Designing a minibinder against an Oceanospirillaceae nucleotidyltransferase family protein

This site poses a mixed chemical problem. A stretch of target strand offers backbone hydrogen bonds, aromatic rings lie beside it, and acidic side chains are scattered around both. A binder has to cover the nonpolar surface while accommodating the polar groups next to it. The target is a nucleotidyltransferase family protein from Oceanospirillaceae, possibly a single domain of it, and the binder has 63 residues.

Target sequence: MSNTDAPIGVILLAAGKSERFGGDKRLAEIRQPQGTQQPMLLTTLQQIRASGLPLFVVLRPGDQQWGDALDKLSIDWGICPEAAQGMGHSLAFGVHATQHWNGWLIALADMPFIQPATYQRVAAALHQHKIVRPVLQRAAPGTGTGTGTGTGTGTDSGKTLNGHPVGFSRNYACALIQCQGDEGARRLLADNPQDVYLLPLEDEGIVQDIDRPQDC

Starting binder sequence: MEIVLLSQRGIELYVYRSPNGRLEFYARRRRDGREARVVEVPPTSREEFYRRMFRVFDEFARR

All structures and binding outcomes here are computed predictions, not measurements.

In the starting model, the binder's first strand pairs with target W77 and I79, while its first helix lies across target P81, E82, H89, F93, H96 and A97. Each candidate is made from the baseline, the best design so far, and compared with it. Mutations always refer to the binder.

Candidate 1. The mutations are L6F and Y50F. In the first strand, L6 rests against target F56 and F93; in the first helix, Y50 covers target P81 and F93 and hydrogen-bonds to E82. The takeaway for this pair is that predicted binding deteriorates, so the baseline stays. F6 meets target G78 instead of the two rings, F50 keeps its neighbours but cannot form the hydrogen bond, and binder M53 loses target F93. A phenyl ring may fit poorly at position 6, though the two effects cannot be separated.

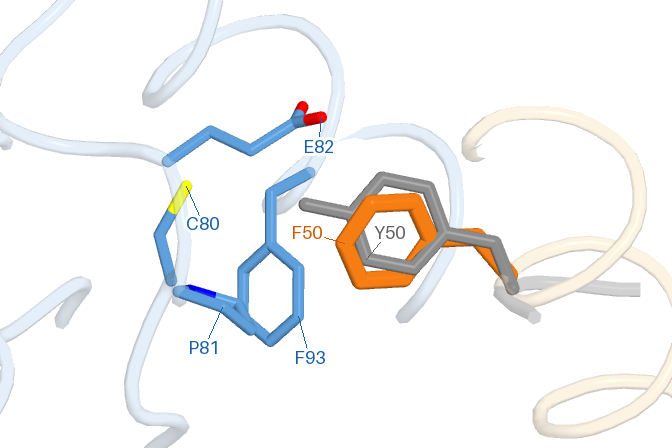
Y50F beside target C80, P81, E82 and F93, with the old side chain in gray, the new one in orange and target residues in blue. In every panel, a dashed line is a polar contact in that particular model; the text goes by what most predictions agree on, which may be fewer bonds.

Candidate 2. The mutation is R9N, in the loop after the first strand, where R9 makes a backbone hydrogen bond to target D76. With R9N installed, the binder is predicted to be about equivalent, and the baseline is unchanged. N9 makes the same bond. Since the contact involves backbone, the arginine's charge and length probably add little.

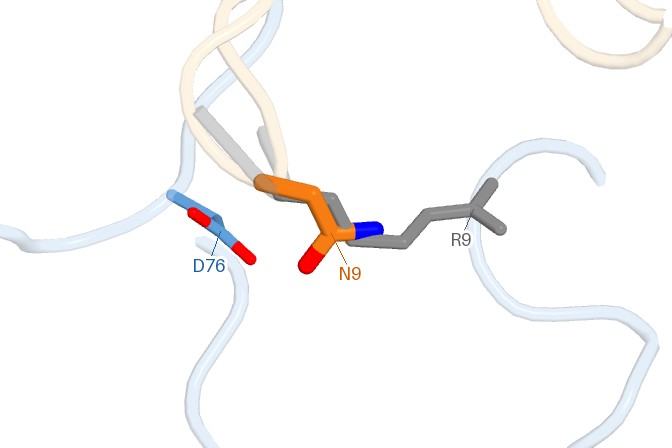
R9N beside target D76.

Candidate 3. The mutation is R46Q, in the first helix. R46 lies against target E82 and H89 and forms a salt bridge with E82. The change does not appreciably alter the computed affinity and is not kept. Q46 touches and hydrogen-bonds to target E82 but no longer reaches H89. The salt bridge seems dispensable, perhaps because water competes well for charges at the edge of an interface.

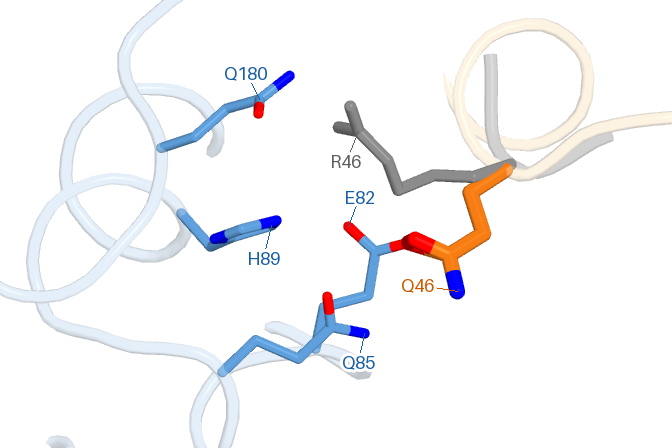
R46Q with target E82, Q85, H89 and Q180.

Candidate 4. The mutations are L5Y and L6S, both in the first strand. L5 touches target I79 and pairs with its backbone, while L6 contacts target F56 and F93. Here predicted binding deteriorates sharply, and the baseline stands. The model cannot place this binder reliably, so there are no new contacts to interpret. Adding bulk at position 5 while removing a nonpolar side chain at position 6 plausibly disrupts the strand's fit, but either could be responsible.

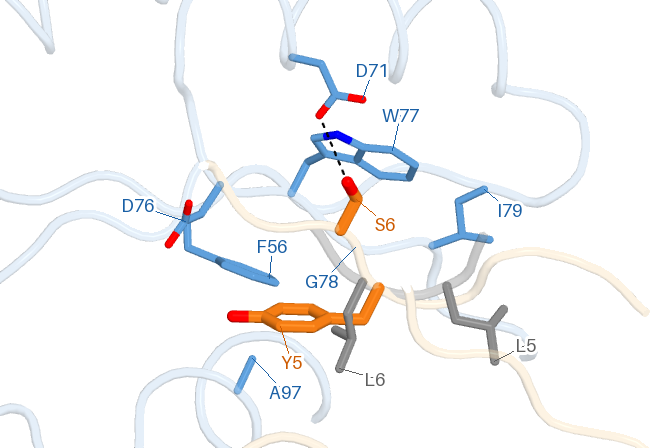
L6S and L5Y with target F56, D71, D76, W77, G78, I79 and A97.

Candidate 5. The mutations are L5T and R46P. L5 has side-chain and backbone contacts with target I79, and R46 meets target H89 and forms its salt bridge with E82. With both installed, the binder is expected to perform about as well as the baseline, which stays. T5 preserves the backbone pairing and leans against target W77, while P46 only grazes E82. Binder V4 trades target W77 for P81, and binder L6 and M53 both lose target F93. Gains and losses may offset each other, but position 46 again appears undemanding.

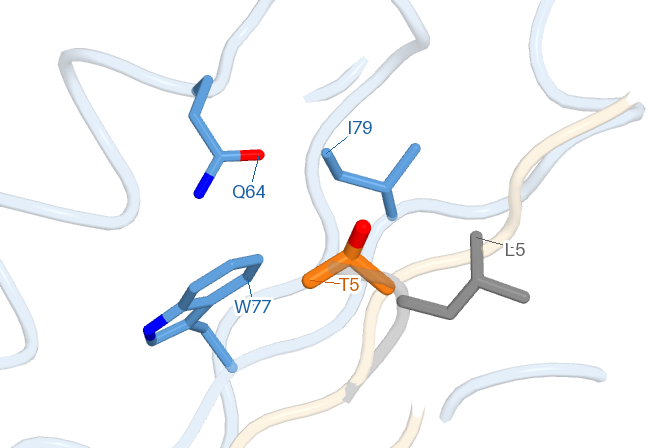
L5T with target Q64, W77 and I79.

Candidate 6. The mutations are L6I and Y50E. L6 sits against target F56 and F93, and Y50 contacts target P81 and F93 while hydrogen-bonding to E82. Together they leave the predicted affinity essentially unchanged, and neither is kept. I6 only brushes target W77, G78 and F93. E50 still touches target P81 and F93 but puts a negative charge near E82, and binder F49 now reaches P81. The contacts do not readily explain this tolerance, though it suggests that the tyrosine's hydrogen bond is not essential.

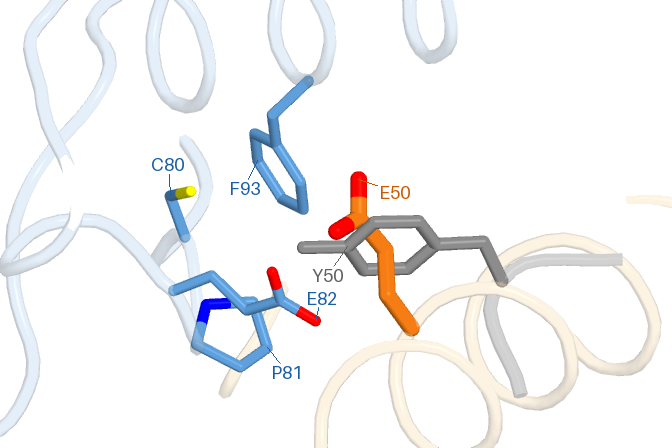
Y50E with target C80, P81, E82 and F93.

Candidate 7. The mutation is R46N, replacing the arginine that contacts target H89 and forms a salt bridge with E82. The takeaway for R46N is that computed binding holds steady, so the baseline remains. Like glutamine, N46 touches and hydrogen-bonds to target E82. With proline also tolerated in candidate 5, neither a charge nor a hydrogen bond seems necessary here.

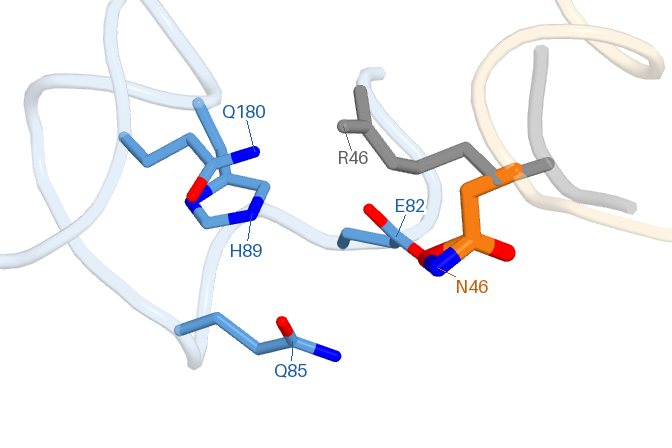
R46N with target E82, Q85, H89 and Q180.

Candidate 8. The mutations are L5T and E47F. L5 touches and pairs with target I79, while E47, in the first helix, has no persistent target contact. With these installed, the design is predicted to be a superior binder, and both enter the new baseline. T5 keeps the backbone pairing and contacts target W77, and F47 reaches target H96 and I177. Binder V4 shifts from target W77 to P81, binder L6 loses target F93, and binder E12 no longer sits near the like charge of target D71. Threonine suits a strand, and the new ring plausibly buries additional surface. L5T gave no net gain alongside R46P, but neither of the present mutations is tested alone, so the credit stays with the pair.

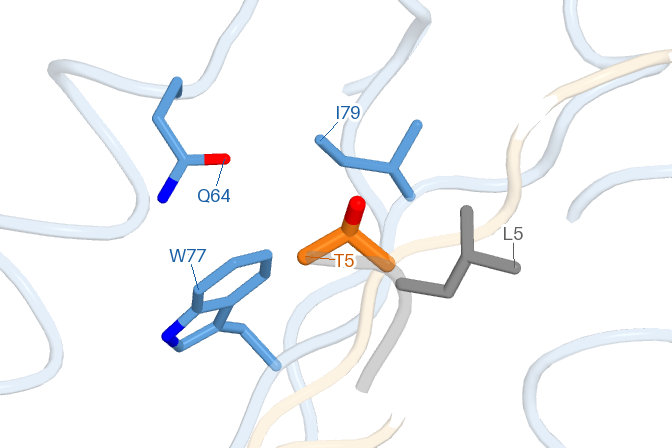
L5T with target Q64, W77 and I79.

Candidate 9. The mutation is V4S, in the first strand, where V4 now touches target P81 and F93. This change increases the binder's predicted affinity and is carried forward. S4 keeps the contact with target P81 and adds a hydrogen bond to the backbone of I79. Binder L6 gains contact with target F56, and binder M53 with target F93. A small hydroxyl side chain probably satisfies a backbone group that valine cannot, and may let its neighbours settle closer.

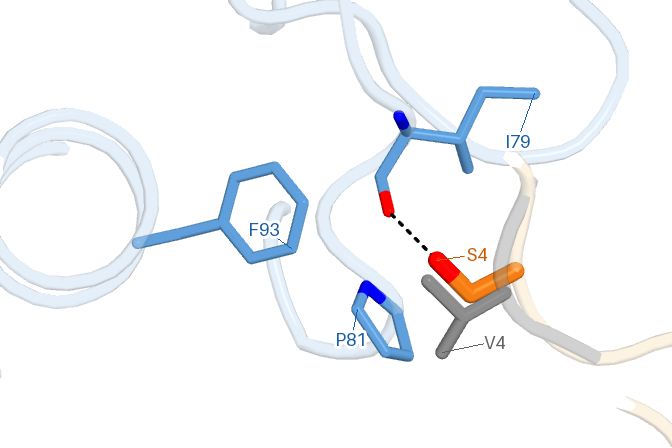
V4S with target I79, P81 and F93.

Candidate 10. The mutations are S4L and T5P. S4 hydrogen-bonds to the backbone of target I79 and touches P81, while T5 pairs with I79 and contacts W77. The takeaway is that modelled binding deteriorates greatly, and both are discarded. L4 instead meets target W77 and makes a backbone hydrogen bond to Q64. P5 retains a backbone bond with target I79 but loses W77, and binder Y50 loses its hydrogen bond to target E82. Leucine lacks the hydroxyl and proline lacks an amide hydrogen, so together they likely distort the strand pairing.

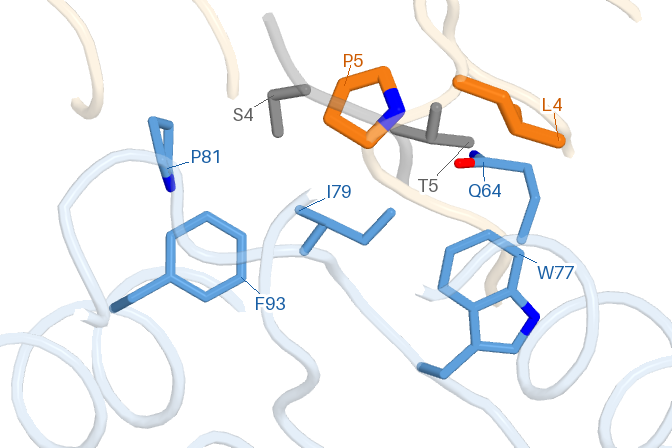
T5P and S4L with target Q64, W77, I79, P81 and F93.

Candidate 11. The mutation is S7G, in the first strand. S7 hydrogen-bonds to target D71, lies against W77 and pairs with the W77 backbone. With S7G installed, the design is predicted to be a far inferior binder, and serine stays. G7 retains only the backbone pairing, and binder L6 loses target F56. This single mutation suggests that backbone pairing alone is insufficient here. The hydroxyl likely anchors the strand to the carboxylate, and glycine's flexibility may add to the cost.

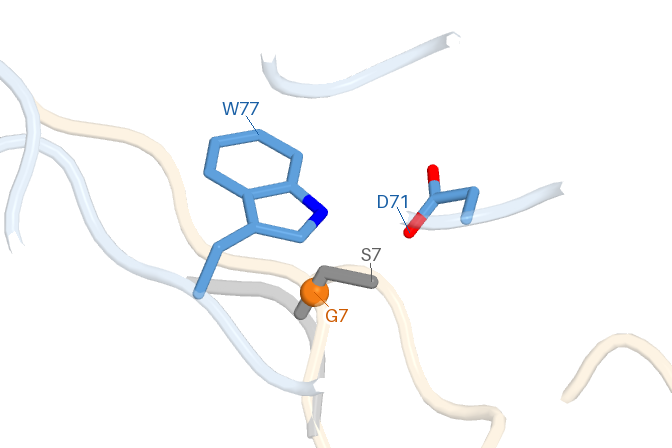
S7G with target D71 and W77.

Candidate 12. The mutations are Y50F and F54Y, both in the first helix. Y50 now contacts target P81, F93 and H96 and hydrogen-bonds to E82, while F54 covers target F93, H96 and A97. The pair greatly decreases the computed affinity and is dropped. F50 shifts onto target A92, F93 and H96, with a backbone hydrogen bond to H96, and Y54 retains only H96. The helix appears to slide, perhaps because a hydroxyl at position 54 is hard to accommodate against nonpolar surface. Y50F also appears in candidate 1, however, so it may contribute.

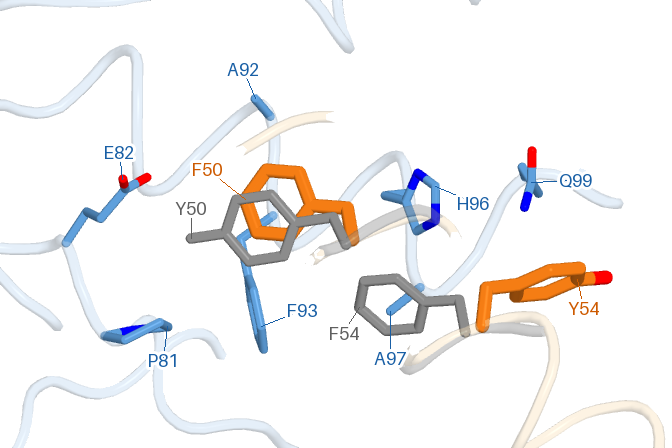
Y50F and F54Y with target P81, E82, A92, F93, H96, A97 and Q99.

Candidate 13. The mutations are R30E and F54I. R30, in a loop, forms a salt bridge with target D71, and F54 contacts target F93, H96 and A97. For this pair, predicted binding deteriorates, and the baseline is retained. E30 has no lasting target contact, and I54 keeps target H96 and A97 but loses F93. Binder R46 gains a hydrogen bond to the backbone of target C179. Losing the contact between the rings could explain the decline, as could reversing a charge near an aspartate.

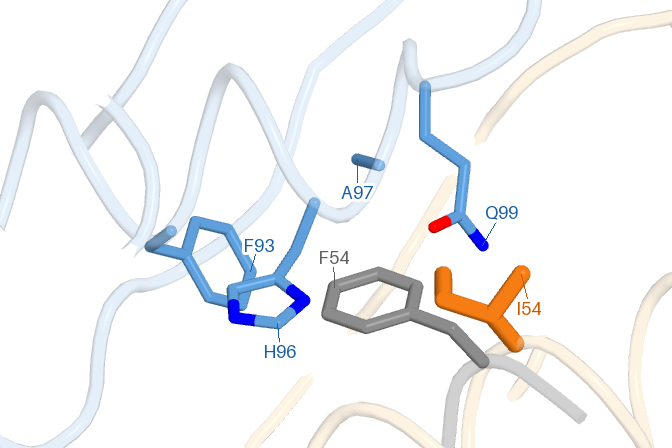
F54I with target F93, H96, A97 and Q99.

Candidate 14. The mutations are L6V and Y14R. L6 currently touches only target F56, and Y14, in the second strand, has no stable target contact. With both installed, the design is expected to be a superior binder, and it becomes the baseline. V6 contacts both target F56 and F93, while R14 makes no steady contact. Compact, strand-favoring valine may fit these rings better than the larger side chains tried. R14 could act indirectly through the fold or overall charge, so neither mutation can be credited alone.

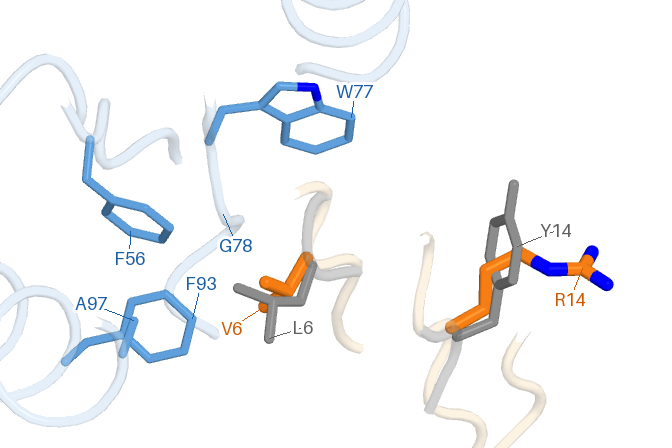
L6V and Y14R with target F56, W77, G78, F93 and A97.

Candidate 15. The mutation is R30S, replacing the loop arginine that forms a salt bridge with target D71. The change leaves the predicted affinity about the same, and R30 is retained. S30 makes no persistent target contact, so the salt bridge seems to contribute little. The decline in candidate 13 therefore more likely reflects F54I or the introduced negative charge than the loss of that bridge.

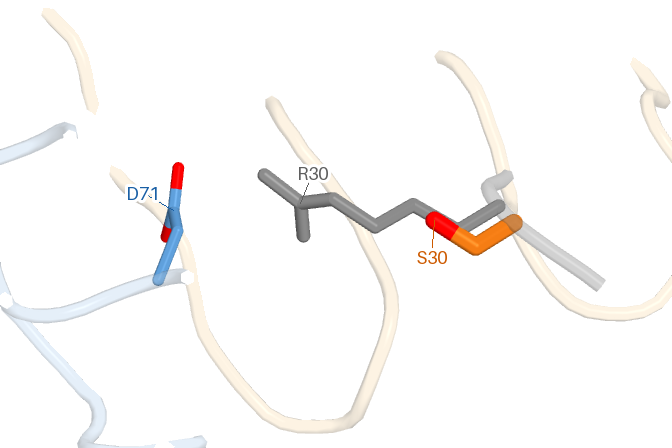
R30S beside target D71.

The best design overall is candidate 14, which carries V4S, L5T, L6V, Y14R and E47F. It is predicted to bind far better than the starting design, and its interface is modelled with confidence.

Final binder sequence: MEISTVSQRGIELRVYRSPNGRLEFYARRRRDGREARVVEVPPTSRFEFYRRMFRVFDEFARR

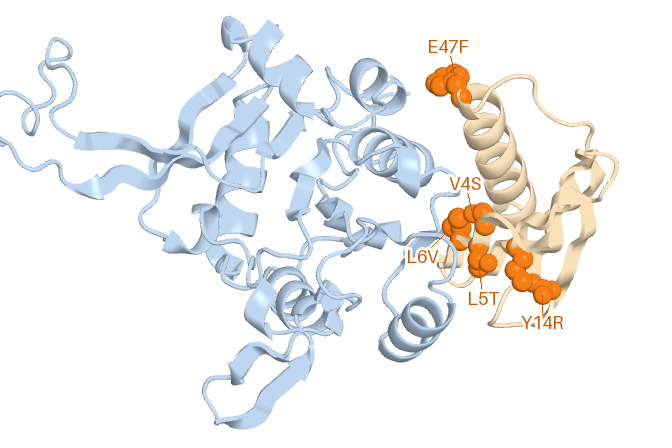
The whole final complex, with the target in pale blue, the binder in pale orange and side chains that differ from the start as orange spheres.

For this target, the predictions favor a paired strand with compact side chains at binder positions 4 to 7. Serine at 4 bonds to the backbone of target I79, threonine at 5 pairs with I79 and rests against W77, valine at 6 meets F56 and F93, and serine at 7 holds D71 and W77. The two serines have the clearest support, because each position is tested with a single mutation.

On the helix, the predictions favor an aromatic face, with binder F47 against target H96 and I177, binder Y50 across target P81, F93 and H96, and binder F54 over target F93, H96 and A97. This evidence comes from paired mutations, and position 50 also tolerates glutamate in one pairing. The arginines at binder positions 9, 30 and 46 each appear replaceable.

The predictions argue against glycine at position 7. With less certainty about the individual residue, they also disfavor leucine at 4, proline or tyrosine at 5, phenylalanine or serine at 6, glutamate at 30, phenylalanine at 50, and replacing the phenylalanine at 54.